Nanobody variants against Spiroplasma citri RecT

The binder covers a mostly helical surface on the recombinase RecT from Spiroplasma citri. One helical stretch presents lysines, small polar side chains, a valine and a tryptophan. Another presents a methionine and serines, with an asparagine in the loop just before it, and a strand adds a further lysine.

The target sequence, which may be one domain of the protein: MNNKIELILNNSKVNNWINEKLTNQKEINLFRKNILTIYNNNPSLFDKEKINLMSVLSACVKAMLLDLPLDPNLGYAYIVPYNWKGQLQIGYKGYIL

The starting nanobody (VHH): DVQLVESGGGSVQAGGSLRLSCAASGKTDKLLFMGWFRQAPGKEREGVAAGYLVGGDTYYADSVKGRFTVSLDNAENTVYLQMNSLKPEDTALYYCAAGSDYSDDPLDPDSYDYWGQGTQVTVSS

Here is the predicted structure of the unmutated complex.
Amino acid sequence: MNNKIELILNNSKVNNWINEKLTNQKEINLFRKNILTIYNNNPSLFDKEKINLMSVLSACVKAMLLDLPLDPNLGYAYIVPYNWKGQLQIGYKGYIL
Amino acid sequence: DVQLVESGGGSVQAGGSLRLSCAASGKTDKLLFMGWFRQAPGKEREGVAAGYLVGGDTYYADSVKGRFTVSLDNAENTVYLQMNSLKPEDTALYYCAAGSDYSDDPLDPDSYDYWGQGTQVTVSS
Repeated sequence: MNNKIELILNNSKVNNWINEKLTNQKEINLFRKNILTIYNNNPSLFDKEKINLMSVLSACVKAMLLDLPLDPNLGYAYIVPYNWKGQLQIGYKGYIL
Repeated sequence: DVQLVESGGGSVQAGGSLRLSCAASGKTDKLLFMGWFRQAPGKEREGVAAGYLVGGDTYYADSVKGRFTVSLDNAENTVYLQMNSLKPEDTALYYCAAGSDYSDDPLDPDSYDYWGQGTQVTVSS
């Protein structure tokens, strides 16, 4: 399946937008790892017939700007489908930070 | 650094069809979505239809659903609006617009960074 994720991450418009939001390579590398984590946890978030793709990418950047790890086993934050969008939900541990 | 050029406006009788086009040029890699807005004399500018160049999602005002179809050519950074079953109420100046940052509401004009000069659509009874 990884061809869909690679096409998304290599899209020139996506890369341009990411470079406007994240200015160092460490953050950009973390973004790419986070997108793979989100996909592995819930591939349906990347189904264009159901979810606005940019909403998922934007929610990922939002979590990173808030310093919220997206590993679901840590309990800080999750990206869930809601109203045709990927929505950032703050978990119990993220809430008490 | 981005220019938008609309075309395809004109006059048509009620029930007729028109197809609008808008091509973006310049630094188009920054564009995430494009949309169509309209403004009739004495009214506020309102969102008509829009689409994401990445992912392909489309959005329509309730007043045009089922009659208008927005489509995008990502390779040419071009958005189209097919307008069918036109009504006199659709008479307006139609603007192309493009946005460069994520928006939850691509029918909101505040989401847009770049605007065309507009093309007139006139629908007679």

Every structure and binding outcome here comes from a predictive model, and none has been measured. Residues are numbered sequentially along each chain, not by an antibody scheme. A script chooses the replacements and applies them to the incumbent, the best design so far.

In the starting model, the binder's CDR1 lies along target S12, K13 and W17 and reaches target M54. CDR2 spans target K13, V14, N52 and M54, while CDR3 meets target W17, K21, M54, S55, S58 and K85.

1. The variant with G55V in CDR2 and Y102R in CDR3 comes out far behind the starting design in the prediction. Binder G55 only grazes target K48, whereas binder Y102 rests against target M54, S55 and S58. The model cannot place the variant reliably, so there are no new contacts to read. Exchanging an aromatic ring for a flexible, charged side chain may remove useful packing, and valine may strain a loop that glycine lets turn. The two effects cannot be separated.

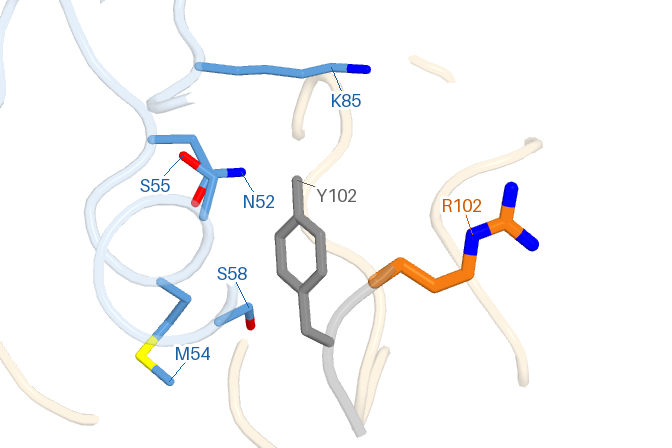
Binder Y102R near target N52, M54, S55, S58 and K85, with the old side chain in gray, the new one in orange and target residues in blue. Here and below, any dashes link polar atoms that lie close in one sampled model; the text follows the consensus of the predictions, so the two can differ.

2. With D29N in CDR1 and D57S in CDR2, predicted binding is greatly reduced. In the incumbent, binder D29 hydrogen-bonds to target S12, and binder D57 sits against target N52, hydrogen-bonding to both its side chain and its backbone. No dependable binding mode emerges for the variant. Each replacement removes a negative charge and changes a hydrogen-bonding group, so this result alone does not say which is responsible.

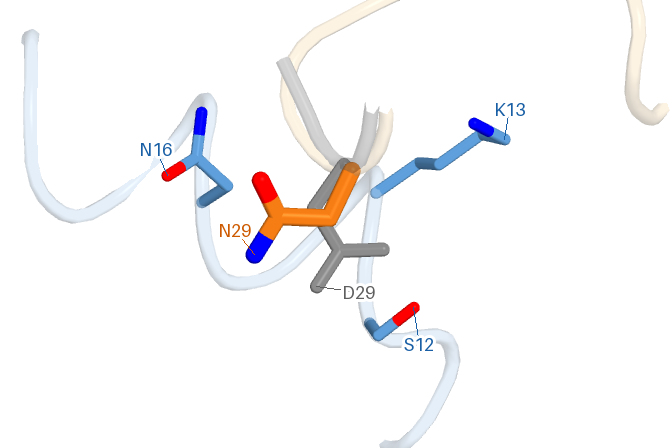
Binder D29N near target S12, K13 and N16, with the variant laid onto the earlier design's pose.

3. D57S alone is predicted to improve binding, and this variant becomes the incumbent. Binder S57 stays in contact with target N52 but lacks the hydrogen bonds that the aspartate makes. One possible reading is that those bonds do not repay the cost of stripping water from a carboxylate, so a small neutral side chain suits the site better. This variant also differs from variant 2 only at binder position 29, which points to D29N as the damaging replacement there.

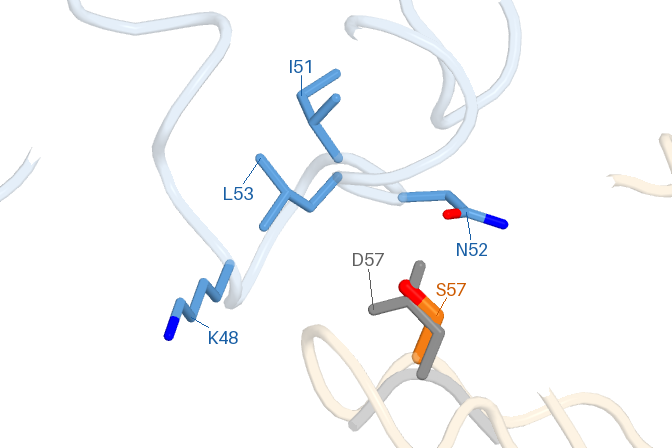
Binder D57S beside target K48, I51, N52 and L53.

4. Y52N, in CDR2, scores far below the incumbent. The binder's tyrosine lies against target N52 and M54, and with asparagine in its place the model finds no convincing arrangement of the complex. Methionine side chains pair well with aromatic rings, and a short polar amide probably cannot supply the same broad surface.

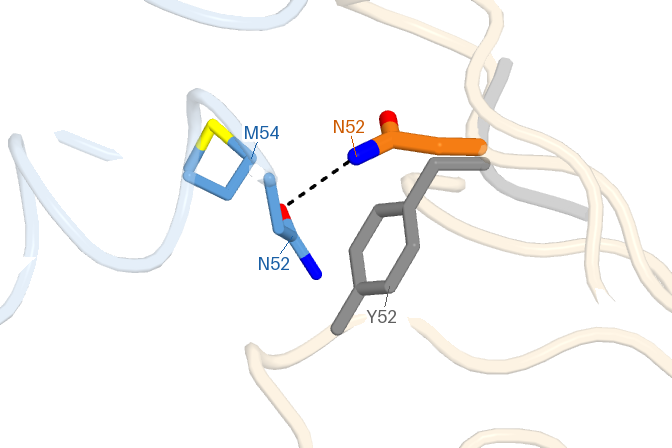
Binder Y52N with target N52 and M54.

5. Combining V54A in CDR2 with D104N in CDR3 makes the nanobody much less likely to bind, by the model. In the incumbent, binder V54 nestles among target K13, V14 and M54, linking the two helical stretches, and binder D104 forms a salt bridge with target K85. The variant's placement is too uncertain for its contacts to be described. Alanine would fill less of the nonpolar patch and asparagine would give up the charge pairing, and either or both could account for the loss.

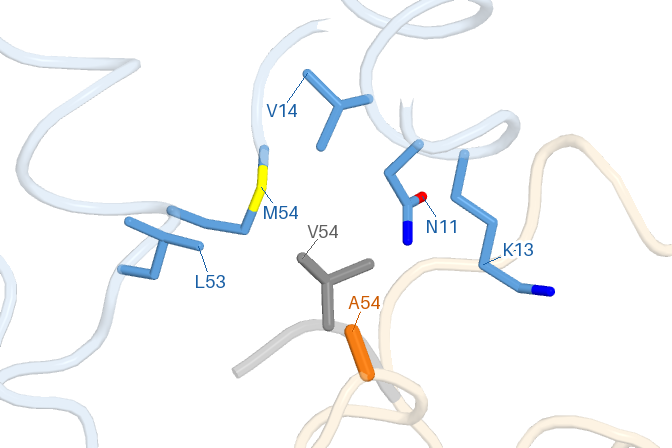
Binder V54A among target N11, K13, V14, L53 and M54, with the variant superposed on the earlier design's pose.

6. Y52F leaves predicted binding essentially unchanged, and the incumbent keeps its tyrosine. Binder F52 lies against target N52 and M54 just as the tyrosine does. Elsewhere, binder D104 still touches target K85 but no longer forms the salt bridge. Set beside Y52N, this suggests that the ring does the work at binder position 52 and that the hydroxyl adds little.

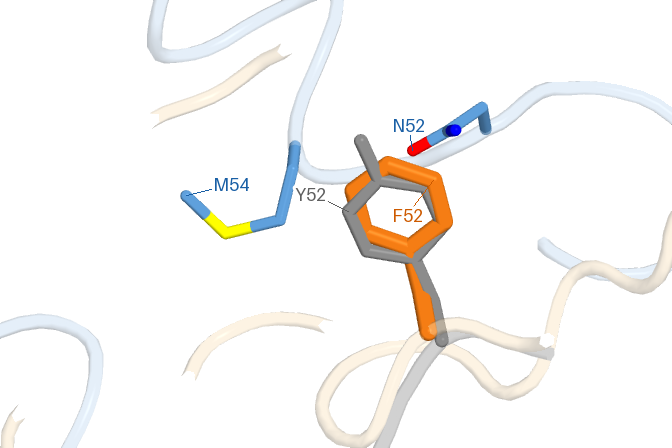
Binder Y52F with target N52 and M54.

7. K30S and L31I, neighbours in CDR1, come out ahead in the prediction, and both join D57S in the new incumbent. Binder position 30 only brushes target N16, whether it is lysine or serine. Binder L31 has marginal contact with target K13, while I31 makes a backbone hydrogen bond to it, and binder D29 gains contact with target N16. Since an isoleucine side chain cannot hydrogen-bond, the benefit may come from a loop that seats better along the helix. Removing a positive charge near target K13 could also help, so neither replacement can take the credit alone.

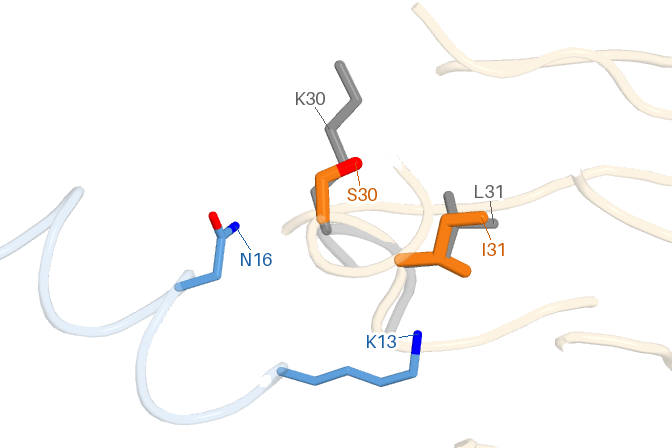
Binder L31I and K30S alongside target K13 and N16.

8. Y52Q is predicted to impair binding severely. Binder Q52 hardly reaches target N52 and M54, the residues that the tyrosine covers, and binder S57 also loses its contact with target N52. Glutamine is longer than asparagine, yet it too falls far short. This supports the inference that the position needs a flat, largely nonpolar ring, which may also hold the rest of CDR2 against the target.

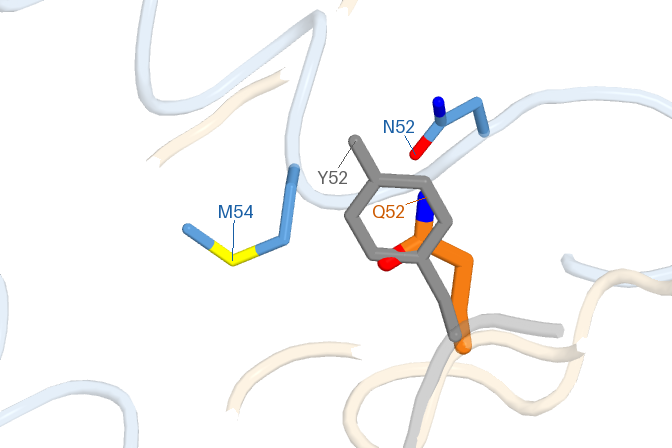
Binder Y52Q with target N52 and M54.

9. The pairing of Y59R in CDR2 with D104N in CDR3 scores far below the incumbent. Binder Y59 hydrogen-bonds to target N52, but R59 finds no consistent partner on the target. At binder position 104, the salt bridge to target K85 dwindles to a glancing contact. Both variants containing D104N fare badly, but each carries another replacement, and variant 6 loses the salt bridge with no clear penalty. The importance of that bridge therefore stays unsettled.

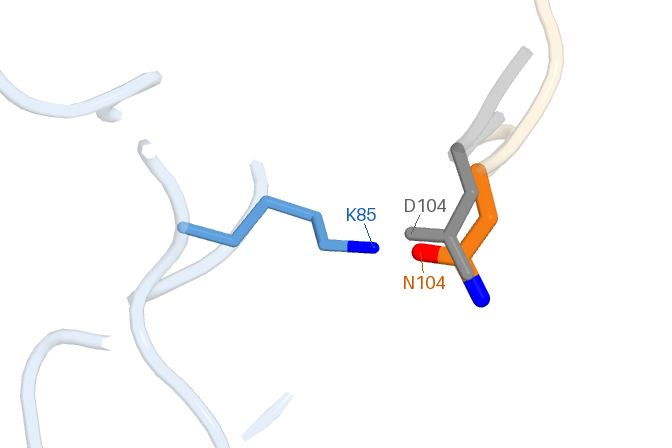
Binder D104N next to target K85.

10. With S100Y in CDR3, predicted binding is sharply reduced. Binder S100 is at the fringe of the interface, just grazing target W17, and the tyrosine makes only faint contact with target W17 and E20. These contacts do not explain so large a drop. The bulky ring might disturb the shape of the loop, which also carries binder D101 and Y102.

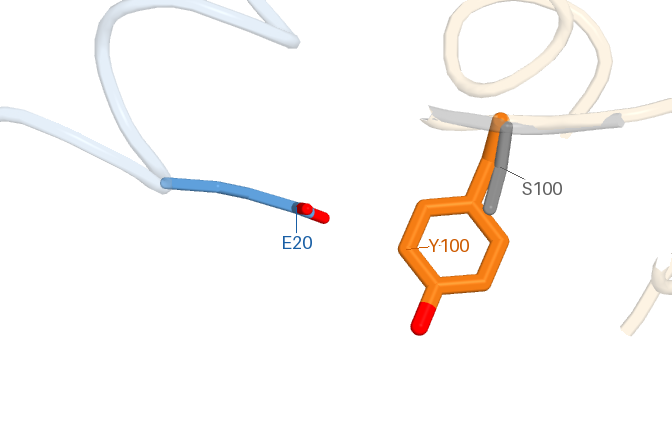
Binder S100Y near target E20.

11. S30N in CDR1 together with S57R in CDR2 comes out behind in the prediction. Binder N30 gains a hydrogen bond to target N16, and binder D29 adds contact with target S12 and a backbone hydrogen bond to target N16. Binder R57 leans on target W84 instead of target N52. Meanwhile, binder T28 and I31 lose their backbone hydrogen bonds to target K13, and binder V54 parts from target M54. The nanobody appears to shift, trading central interactions for less useful ones, though it is unclear which replacement drives this.

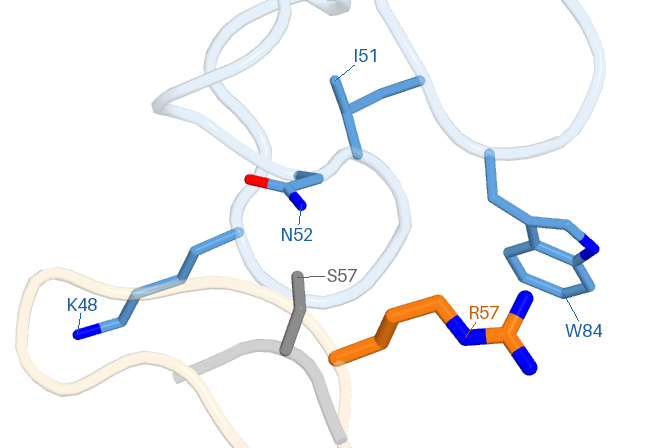
Binder S57R with target K48, I51, N52 and W84.

12. A variant carrying S30R and L32Y, both in CDR1, is far less likely to bind, by the model. In the incumbent, binder S30 only skims target N16, while binder L32 fits against target W17 and M54. The model settles on no trustworthy position for the variant. Tyrosine may be too large for the leucine's hydrophobic niche, and arginine brings positive charge back near target K13, but neither is tested alone.

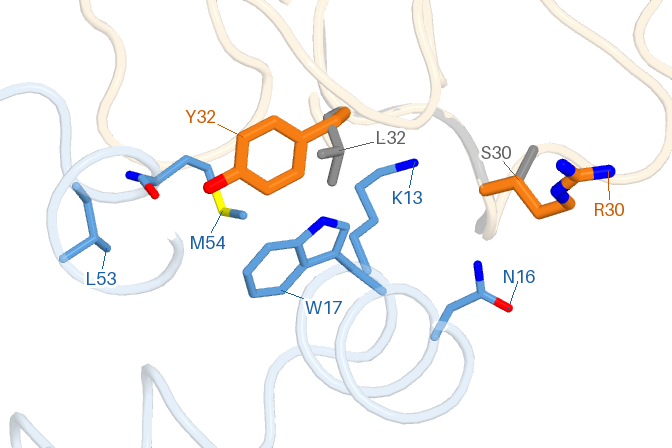
Binder L32Y and S30R near target K13, N16, W17, L53 and M54, with the variant laid onto the earlier design's pose.

13. D29N with L32I, again both in CDR1, is predicted to impair binding. Binder N29 still lies against target N16 but lacks the aspartate's hydrogen bond to target S12. Binder I32 retains only a light touch on target W17 and M54, plausibly because isoleucine branches closer to the backbone and puts less bulk where the leucine meets them. Either loss could matter. The setback is milder than in variant 2, so the cost of D29N may depend on the surrounding loop.

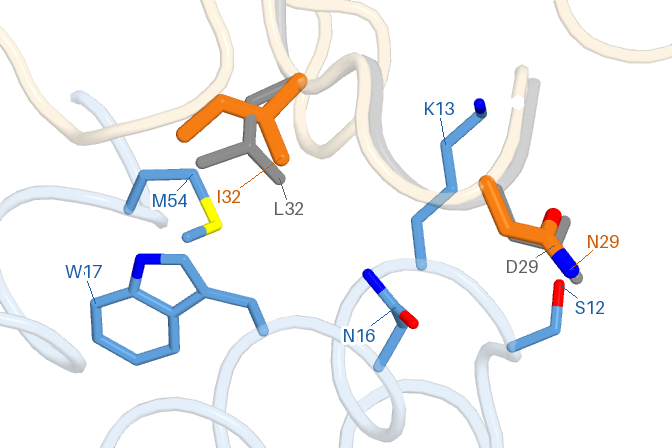
Binder D29N and L32I with target S12, K13, N16, W17 and M54.

14. Y52R and S57Y, both in CDR2, put the variant far behind in the prediction. The incumbent's Y52 covers target N52 and M54, and its S57 also touches target N52. The variant yields no reliable model of the complex. Loss of the ring at binder position 52 would fit the earlier results there, although a large side chain at position 57 may add crowding of its own.

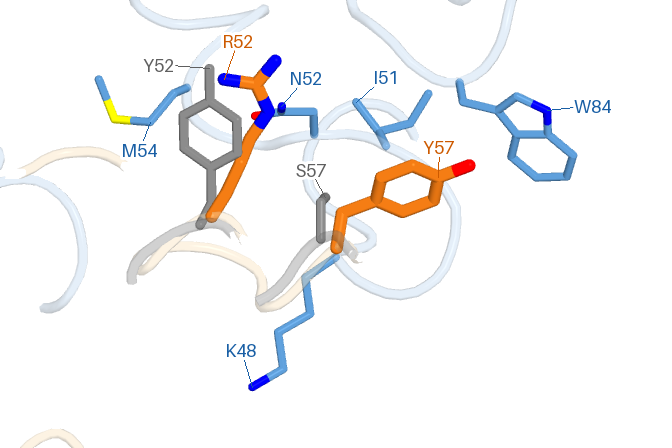
Binder S57Y and Y52R near target K48, I51, N52, M54 and W84, with the variant superposed on the earlier design's pose.

15. D29S, in CDR1, scores far below the incumbent. The aspartate's hydrogen bond to target S12 and its packing against target N16 give way to a backbone hydrogen bond to N16, and binder I31 loses its backbone bond to target K13. Serine and asparagine can both hydrogen-bond, yet neither appears to stand in for aspartate. The carboxylate probably matters here, both as an acceptor for target S12 and as a negative charge near target K13.

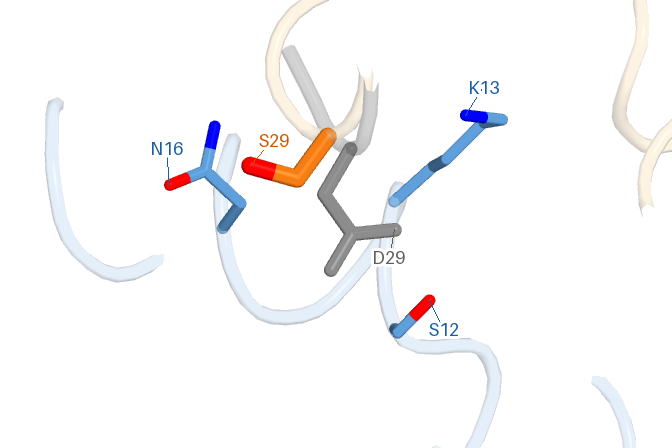
Binder D29S beside target S12, K13 and N16.

16. With G55D in CDR2, predicted binding is reduced. The glycine has only slight contact with target K48 and L53, whereas binder D55 presses against both and hydrogen-bonds to the backbone of target L53. However, the neighbouring binder V54 loses contact with target K13. A side chain at this position may reshape the turn and displace the valine, at a cost that the added contacts do not cover. That would also be compatible with the result for the variant containing G55V.

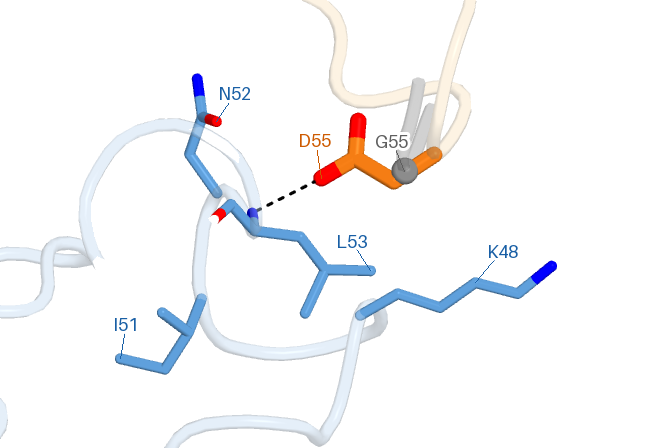
Binder G55D beside target K48, I51, N52 and L53.

The best design overall is variant 7, which carries K30S, L31I and D57S. It comes out far ahead of the starting design in the prediction, and the model has moderate confidence in its interface.

Its sequence: DVQLVESGGGSVQAGGSLRLSCAASGKTDSILFMGWFRQAPGKEREGVAAGYLVGGSTYYADSVKGRFTVSLDNAENTVYLQMNSLKPEDTALYYCAAGSDYSDDPLDPDSYDYWGQGTQVTVSS

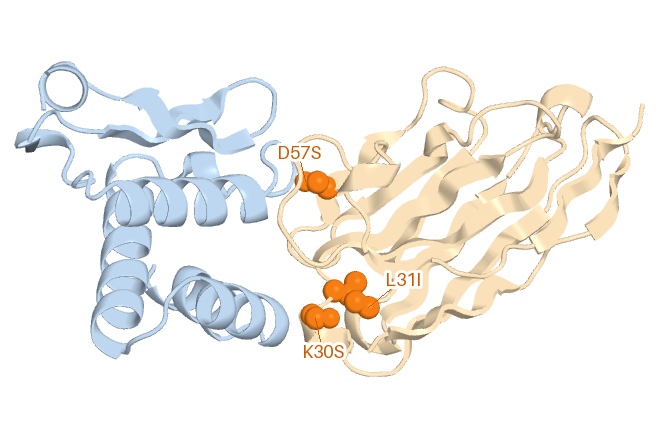
The whole final complex, with the target in pale blue, the binder in pale orange and the side chains changed by K30S, L31I and D57S as orange spheres.

The predictions favor a binder that surrounds target M54 with nonpolar and aromatic side chains, here binder L32, Y52, V54 and Y102. The clearest case is position 52, where tyrosine and phenylalanine serve about equally and polar amides do far worse. Leucine at 32, valine at 54 and tyrosine at 102 also look worth keeping, although each is changed only alongside another replacement.

Around that core, the model favors aspartate at binder position 29, facing target S12 and N16, and a CDR1 backbone that hydrogen-bonds to target K13 through T28 and I31, as it does with the S30 and I31 pair. Beside target N52, it prefers a small neutral serine to aspartate at binder position 57. The best design also keeps polar links from binder Y59 to target N52, binder D104 to target K85, binder D101 to target W17 and K21, and binder framework N77 to target K13, though no variant isolates their contributions.

The predictions argue against removing the ring at binder position 52 or the charge at 29, and against putting aspartate at 55 or tyrosine at 100. Less certainly, they also argue against large side chains at 30, 32 and 57. New contacts at the rim do not improve predicted binding here when they come with a loosened hold on target K13 or M54.